# Mutating a minibinder against a Desulfobacterales restriction enzyme domain

The target is a type I restriction enzyme R protein N-terminal domain-containing protein from Desulfobacterales.

Target sequence: MADEHHYVFGETEDFLTGEVLTDTHDERYRQKIARILVEEKGYAKEDVRPRLDLMAQAGENRRQLMVDFAVSVDGKTAMIIRYAPGSLITRHRPCIAAARLLEPYQVPFVVVTNGEDAQVLDVKTGKVIAEGLDSIPDKAALEELAGDAAFDPIDDKRREMESRIIYTYEAVGACNCDIC

Starting binder: PTLEERLKFIQDIIKLLSELIEFFTKVLKKEEKAGNKDEAKAIKEFIKKAKGWKKMFKKKEKKLKKLIAEAQ

In silico complex, binder last:
Amino acid sequence: MADEHHYVFGETEDFLTGEVLTDTHDERYRQKIARILVEEKGYAKEDVRPRLDLMAQAGENRRQLMVDFAVSVDGKTAMIIRYAPGSLITRHRPCIAAARLLEPYQVPFVVVTNGEDAQVLDVKTGKVIAEGLDSIPDKAALEELAGDAAFDPIDDKRREMESRIIYTYEAVGACNCDIC
Amino acid sequence: PTLEERLKFIQDIIKLLSELIEFFTKVLKKEEKAGNKDEAKAIKEFIKKAKGWKKMFKKKEKKLKKLIAEAQ
Repeated sequence: MADEHHYVFGETEDFLTGEVLTDTHDERYRQKIARILVEEKGYAKEDVRPRLDLMAQAGENRRQLMVDFAVSVDGKTAMIIRYAPGSLITRHRPCIAAARLLEPYQVPFVVVTNGEDAQVLDVKTGKVIAEGLDSIPDKAALEELAGDAAFDPIDDKRREMESRIIYTYEAVGACNCDIC
Repeated sequence: PTLEERLKFIQDIIKLLSELIEFFTKVLKKEEKAGNKDEAKAIKEFIKKAKGWKKMFKKKEKKLKKLIAEAQ
């Protein structure tokens, strides 16, 4: 059964890992972003982890969320990247929450992108600090930003709160699209 | 999904939103007391959004209850 709005072109090989992936419009944007990170921004492939799963939970309700890339400098995850088509601003809060849940510490920076545009956010303040795909920090810039950042520990109460926020955004999105 | 399954999902979301609003109202007071202005602002924005969503889902709930009643 084919969805007219979700073309499958066949298979493609993940630039970062060599894994075989389903070739879709969204996957082509993710591969574009991966190539930008390594070929233009100077990150080593081993410092860019793709397709990280997070479980968002609110009581008994669960939704799995994907973080598209986690970027490490000096042995710590300093930036996460979340790709999705469409508007960037609606992605800010759930991506900040993901940055607070992925590691035992707060990841200090988030990039939200639709593959054509991007916004870089400071997780501590919630503020956009740069815009455009070109503004995604290169390795040297991220090392400097991370050197000035606090990687605050996240306690269980805060993790529950952030998980509930992610779950809410995902559940509302599903309802607006089709379920309700 | 059936009308009843859709209603249950909406009611669960309304309950979740109510719990989140109550929880974050308490967190907001603590962040304001601690002087964490940026976090307090972000929490206020989330509470406002959650209240808007709750209003929207209450409207959907009312419509679905009517449809279920009319189907019986």

Every structure and outcome here is a computer prediction, and none has been tested experimentally.

## Along the binder's two helices

Leu20, in the binder's first helix, rests against the target's Arg164. Is the Leu20 to Trp mutant worse at binding than the starting design?

Prediction: Yes, worse, so the starting design stays. Trp keeps Arg164 and also reaches the target's Ile165, Thr168 and Tyr169. The extra contacts don't explain the loss, though the ring may be too bulky for this spot.

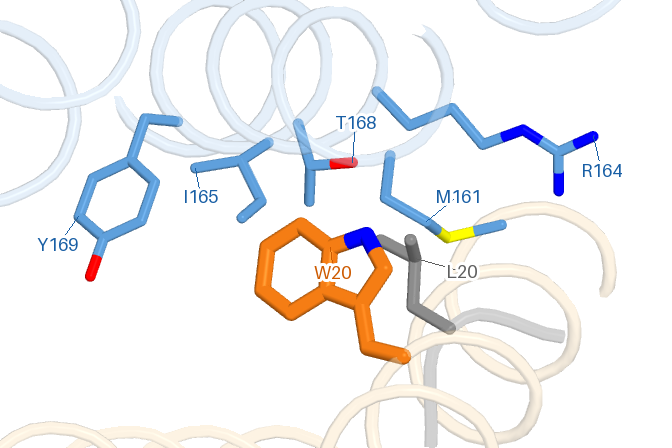
Leu20 to Trp near target Arg164, Ile165, Thr168 and Tyr169, with the old side chain gray, the new one orange and target residues blue. Only one of the repeated predictions is pictured each time, with dashes for its possible hydrogen bonds; some don't hold up in repeat predictions, and the text doesn't count them.

The binder's Phe9, early in the first helix, lies against the target's Ala171, Cys175, Ile179 and Cys180. Would Phe9 to Ala change how well it binds?

Prediction: Yes, it binds more strongly and becomes the best design so far. Ala touches only Ile179, but the binder shifts: its Ile13 meets the target's Ala171, and its Phe23 and Phe24 meet Arg164. Despite some lost contacts, including binder Glu19's salt bridge to Arg164, removing the ring seems to let the helix sit better.

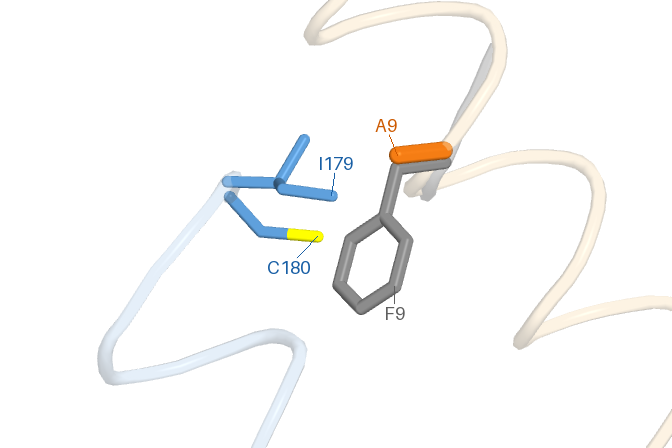
Phe9 to Ala near target Ile179 and Cys180, with the old binder laid onto the new pose.

The binder's Val27 grazes the target's Met161, while Trp53, in the second helix, covers the target's Thr168, Tyr169 and Val172. Do Val27 to Lys and Trp53 to Phe make a weaker binder?

Prediction: Yes, a much weaker one, and both are dropped. Lys lies against Met161, but Phe holds only Val172. The smaller ring may leave a hydrophobic patch uncovered, and a charge may suit Met161 poorly. Either could be responsible.

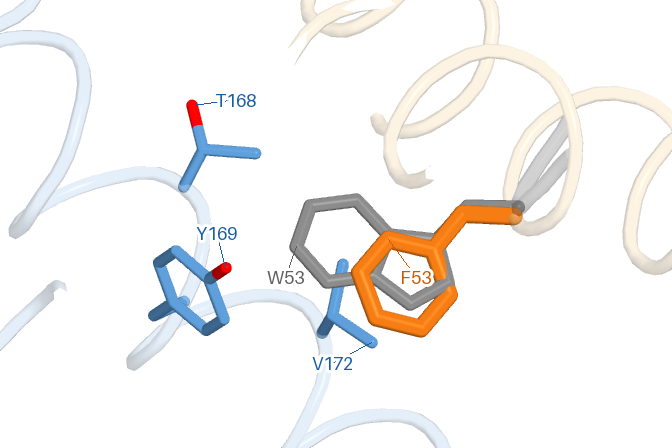
Trp53 to Phe beside target Thr168, Tyr169 and Val172.

## Around the target's Tyr167 and Tyr169

Lys49, in the binder's second helix, just brushes the target's Tyr169. What happens to affinity with Lys49 to Arg?

Prediction: It holds steady, and Lys stays. Arg leans on Tyr169 and hydrogen-bonds to it. A bond at the edge of an interface competes with water, which may be why it adds so little.

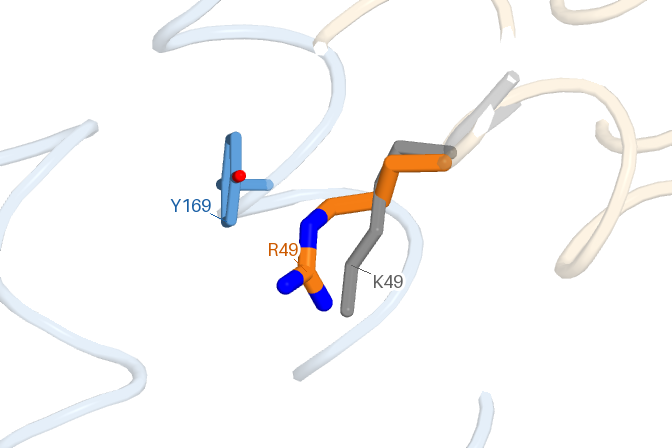
Lys49 to Arg beside target Tyr169.

In the binder's first helix, Leu16 touches the target's Tyr167, and Phe23 touches its Glu160 and Arg164. What do Leu16 to Lys and Phe23 to Leu do to the strength of the complex?

Prediction: Nothing notable, so neither is kept. Lys hydrogen-bonds to Tyr167, and Leu retains only Arg164. Both positions may be tolerant, or a gain at one may hide a loss at the other.

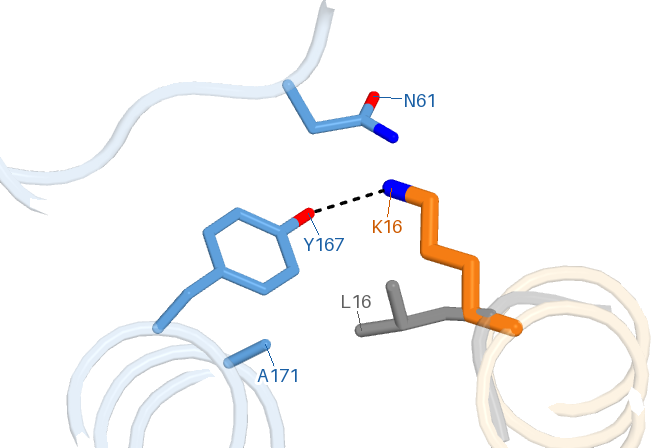
Leu16 to Lys near target Asn61, Tyr167 and Ala171.

Back at the binder's Lys49, with its slight contact to the target's Tyr169, is the Lys49 to Tyr mutant worse at binding than the best design so far?

Prediction: Yes, worse, and Lys remains. The new ring hardly meets Tyr169 either. Since Arg is tolerated, the position may prefer a flexible, positive side chain, though the contacts don't show why.

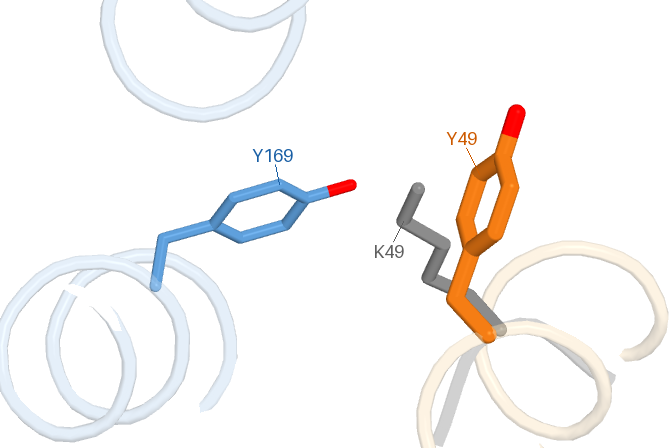
Lys49 to Tyr beside target Tyr169.

## The aromatic face of the binder

The binder's Phe23 sits on the target's Glu160 and Arg164, and its Phe46, in the second helix, sits on Ile165, Thr168 and Tyr169. Would Phe23 to Met with Phe46 to Tyr bind any differently?

Prediction: Yes, more weakly, so both are discarded. Met adds the target's Lys157 and Met161, while Tyr loses Thr168. The binder's Ala9, Phe24 and Lys60 each lose a contact too. A hydroxyl may fit poorly on this largely nonpolar patch, but the pair can't be separated.

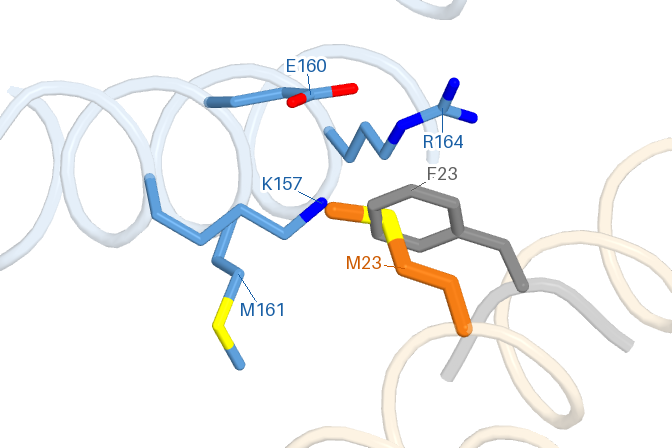
Phe23 to Met among target Lys157, Glu160, Met161 and Arg164.

In the binder's second helix, Trp53 spans the target's Thr168, Tyr169 and Val172, and Met56 skims its Asn176. Do Trp53 to Asn and Met56 to Arg weaken binding?

Prediction: Yes, this is a weaker binder, and it is set aside. Asn makes no lasting contact, Arg only grazes Val172, and the binder shifts. Both mutants that replace Trp53 fare worse, suggesting that its broad ring matters, although each carries a second mutation.

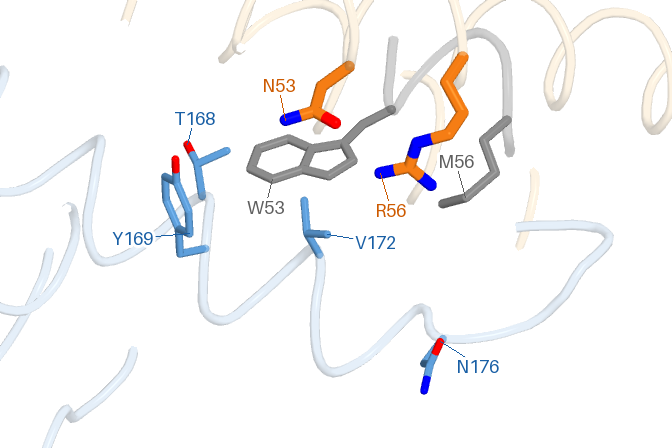
Trp53 to Asn and Met56 to Arg near target Thr168, Tyr169, Val172 and Asn176.

In the first helix, the binder's Phe24 nestles against the target's Met161, Arg164 and Ile165, and its Glu31 forms a salt bridge with Lys157. What happens to affinity with Phe24 to Trp and Glu31 to Asn?

Prediction: It falls sharply, and neither is carried forward. Trp keeps Ile165 but trades Met161 and Arg164 for the target's Arg158 and Glu162, while Asn loses the salt bridge. A ring too large for its site, the missing charge, or both could be to blame.

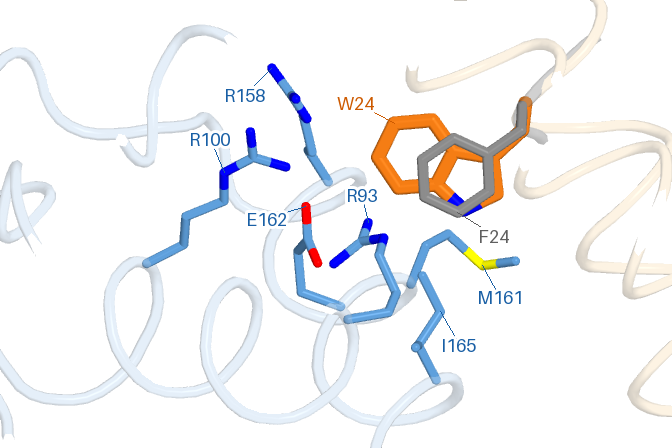
Phe24 to Trp near target Arg158, Met161, Glu162 and Ile165, with the old binder laid onto the new pose.

## Around the target's Arg158 and Met161

The binder's Ile13, in the first helix, touches the target's Ala171, Val172 and Cys175. Its Ala42, in the second, has no regular partner. What do Ile13 to Met and Ala42 to Glu do to the complex?

Prediction: They strengthen it, and this mutant is now the best design so far. Met keeps the same three neighbors. Glu forms salt bridges with the target's Arg93, Arg100 and Arg158, despite lying near its Glu162. Matching that positive cluster is the likelier source of the gain, though Met may contribute.

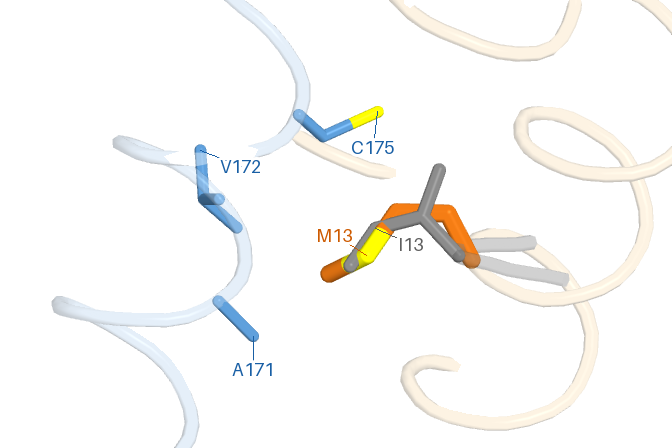
Ile13 to Met against target Ala171, Val172 and Cys175.

The binder's Phe23 still contacts the target's Glu160 and Arg164, and a turn further along, Val27 now rests on Met161. Is the mutant with Phe23 to Trp and Val27 to Leu worse at binding?

Prediction: No, it's better, and it takes over as the best design so far. Trp adds Met161 to the old contacts, and Leu reaches the target's Lys157 as well as Met161. Together, the larger side chains probably bury more of the methionine and the nonpolar stems of its charged neighbors.

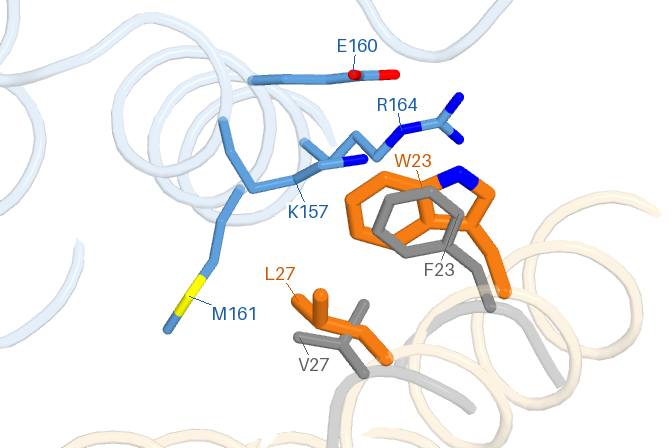
Phe23 to Trp and Val27 to Leu against target Lys157, Glu160, Met161 and Arg164.

The binder's Phe24 lies on the target's Met161, Arg164 and Ile165, and its Glu42 pairs with the three arginines. Would Phe24 to Tyr with Glu42 to Asp alter binding?

Prediction: Yes, binding is weaker, so both are left behind. Tyr hydrogen-bonds to the target's Glu162 but leaves Arg164, and Asp makes no salt bridges. The binder shifts, costing its Ile10 and Met13 contacts at the far end. Satisfying the new hydroxyl may pull it out of position.

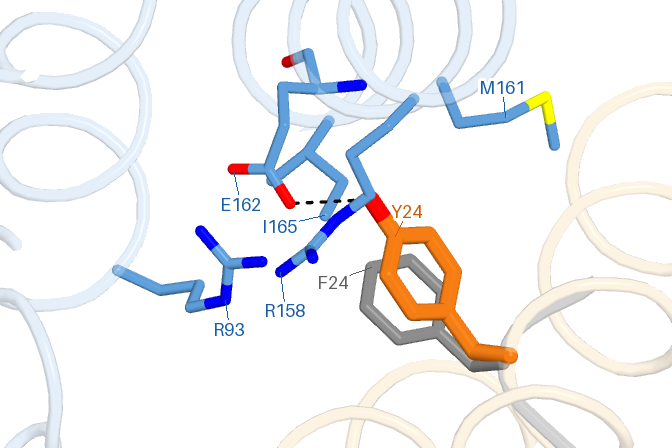
Phe24 to Tyr near target Met161, Glu162 and Ile165, with the old binder laid onto the new pose.

The binder's Trp23 covers the target's Glu160, Met161 and Arg164, while its Leu27 covers Lys157 and Met161. Do Trp23 to Phe and Leu27 to Glu make a weaker binder?

Prediction: Yes, weaker, so Trp and Leu stay. Glu gains a salt bridge to the target's Arg158, and Phe moves onto Lys157, Arg158 and Met161. The whole binder shifts, and its Ala9, Ile10 and Met13 lose contacts. The new ion pair apparently can't make up for the disturbed packing.

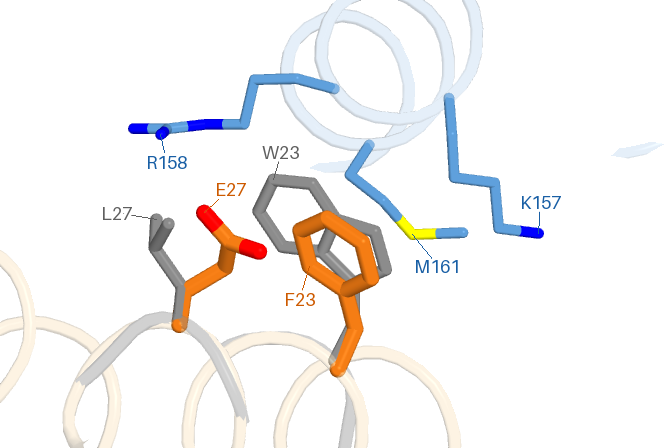
Trp23 to Phe and Leu27 to Glu near target Lys157, Arg158 and Met161, with the old binder laid onto the new pose.

## The target's C-terminus and its arginines

Phe57, in the binder's second helix, sits against the target's Val172, Cys175 and Cys180. What happens to affinity with Phe57 to Tyr?

Prediction: It stays about level, and Phe is retained. Tyr keeps both cysteines, loses Val172 and hydrogen-bonds to the target's Asn176, while the binder's Lys60 gives up its own bond to that residue. One hydrogen bond seems simply to replace another.

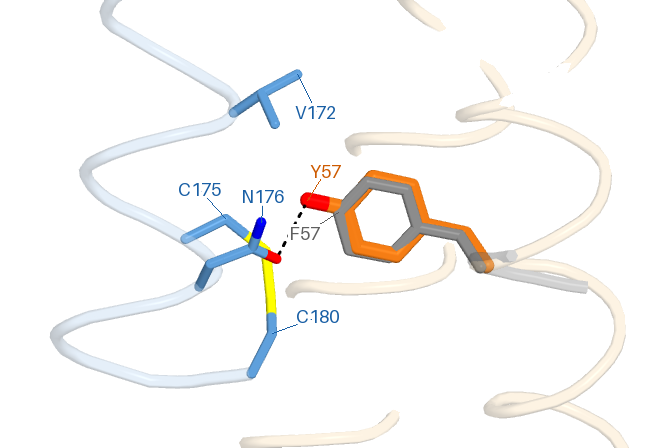
Phe57 to Tyr near target Val172, Cys175, Asn176 and Cys180.

The binder's Glu42 bridges to the target's Arg93, Arg100 and Arg158, and its Lys60 hydrogen-bonds to Asn176. What do Glu42 to Ala and Lys60 to Arg do to the complex?

Prediction: They weaken it greatly, and both are rejected. Ala has no stable contact, and Arg only skims the target's Asn176 and Cys180. The lost salt bridges are the main suspect, since the Phe57 to Tyr mutant loses the Lys60 bond without apparent harm, albeit with a replacement.

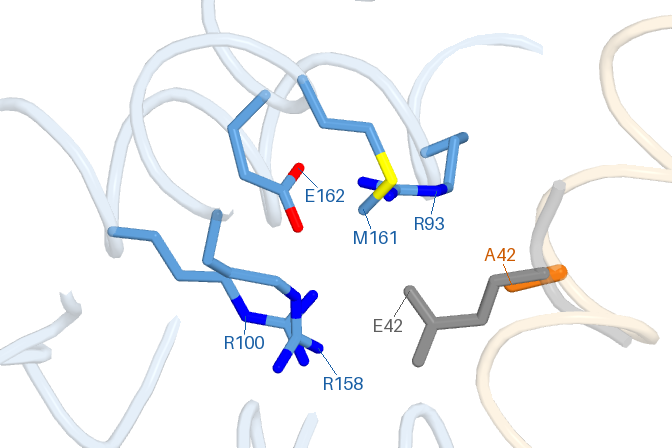
Glu42 to Ala near target Arg93, Arg100, Arg158, Met161 and Glu162.

The binder's Lys30, late in the first helix, lies near the like-charged Lys157 of the target. Its Glu39, early in the second, brushes the target's Arg158. Is the mutant with Lys30 to Pro and Glu39 to Gln worse at binding?

Prediction: No, it is comparable to the best design so far, which stands. Pro makes no steady contact, and Gln rests on Arg158 with a hydrogen bond. Any benefit from that bond or from reduced repulsion may be small, or offset by proline straining the helix.

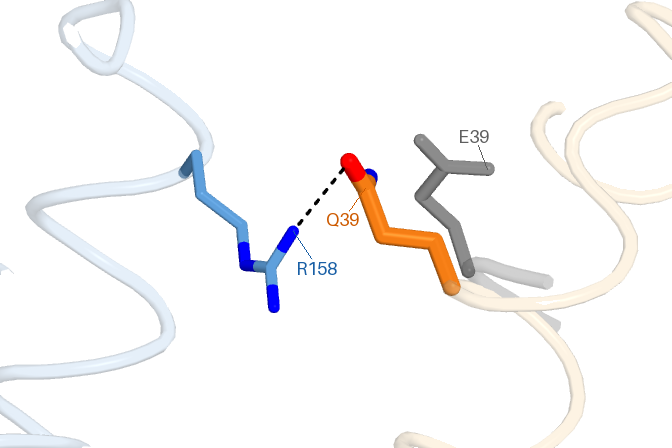
Glu39 to Gln beside target Arg158.

The binder's Ile10, in the first helix, touches the target's Cys180, and its Glu42 engages the arginine cluster. Would Ile10 to Val with Glu42 to Asp bind any differently?

Prediction: No, essentially the same, so neither is adopted. Val keeps Cys180. Asp misses Arg100, but bridges to the target's Arg93 and Arg158 and touches its Met161. The shorter acid can evidently serve here, which points to Tyr24, or the combination, as the problem in the earlier Asp mutant.

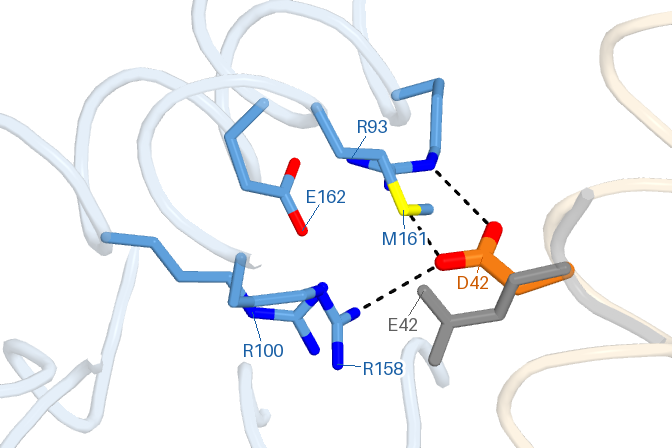
Glu42 to Asp near target Arg93, Arg100, Arg158, Met161 and Glu162.

## What this target wants

The best design overall carries Phe9 to Ala, Ile13 to Met, Phe23 to Trp, Val27 to Leu and Ala42 to Glu. It is predicted to bind far better than the starting design, with a confidently modelled interface.

Final binder: PTLEERLKAIQDMIKLLSELIEWFTKLLKKEEKAGNKDEAKEIKEFIKKAKGWKKMFKKKEKKLKKLIAEAQ

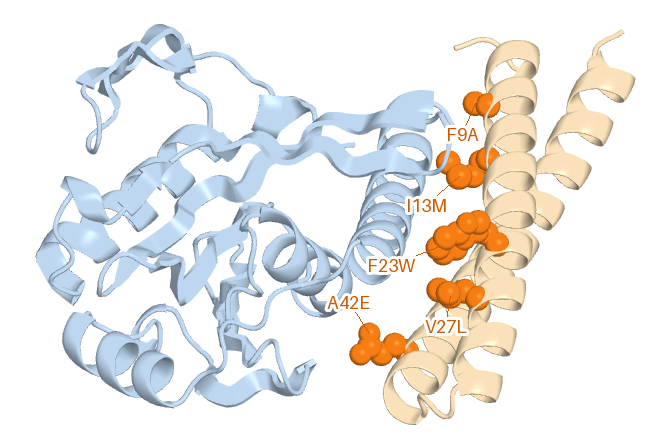
The final complex, with the target pale blue, the binder pale orange and side chains that differ from the start as orange spheres.

The predictions favor hydrophobic cover along the target's helical surface from Lys157 to Cys175. On the binder, Trp23, Phe24 and Leu27 surround the target's Met161. The binder's Leu20, Phe46 and Trp53 cover the stretch from Arg164 to Val172, and its Met13 and Phe57 reach Cys175. A small side chain is favored at binder position 9. So is an acid at 42, facing the target's Arg93, Arg100 and Arg158, where Glu reaches all three and Asp can suffice.

The predictions disfavor Trp at binder position 20 and Tyr at 49. Mutants with a larger ring at 24, Tyr at 46, a charge at 27 or a smaller residue at 53 also fare worse, although each comes with a second mutation. Extra hydrogen bonds to the target's Arg158, Tyr167, Tyr169 or Asn176 bring no predicted gain, so the packing and the arginine salt bridges look like the features to protect.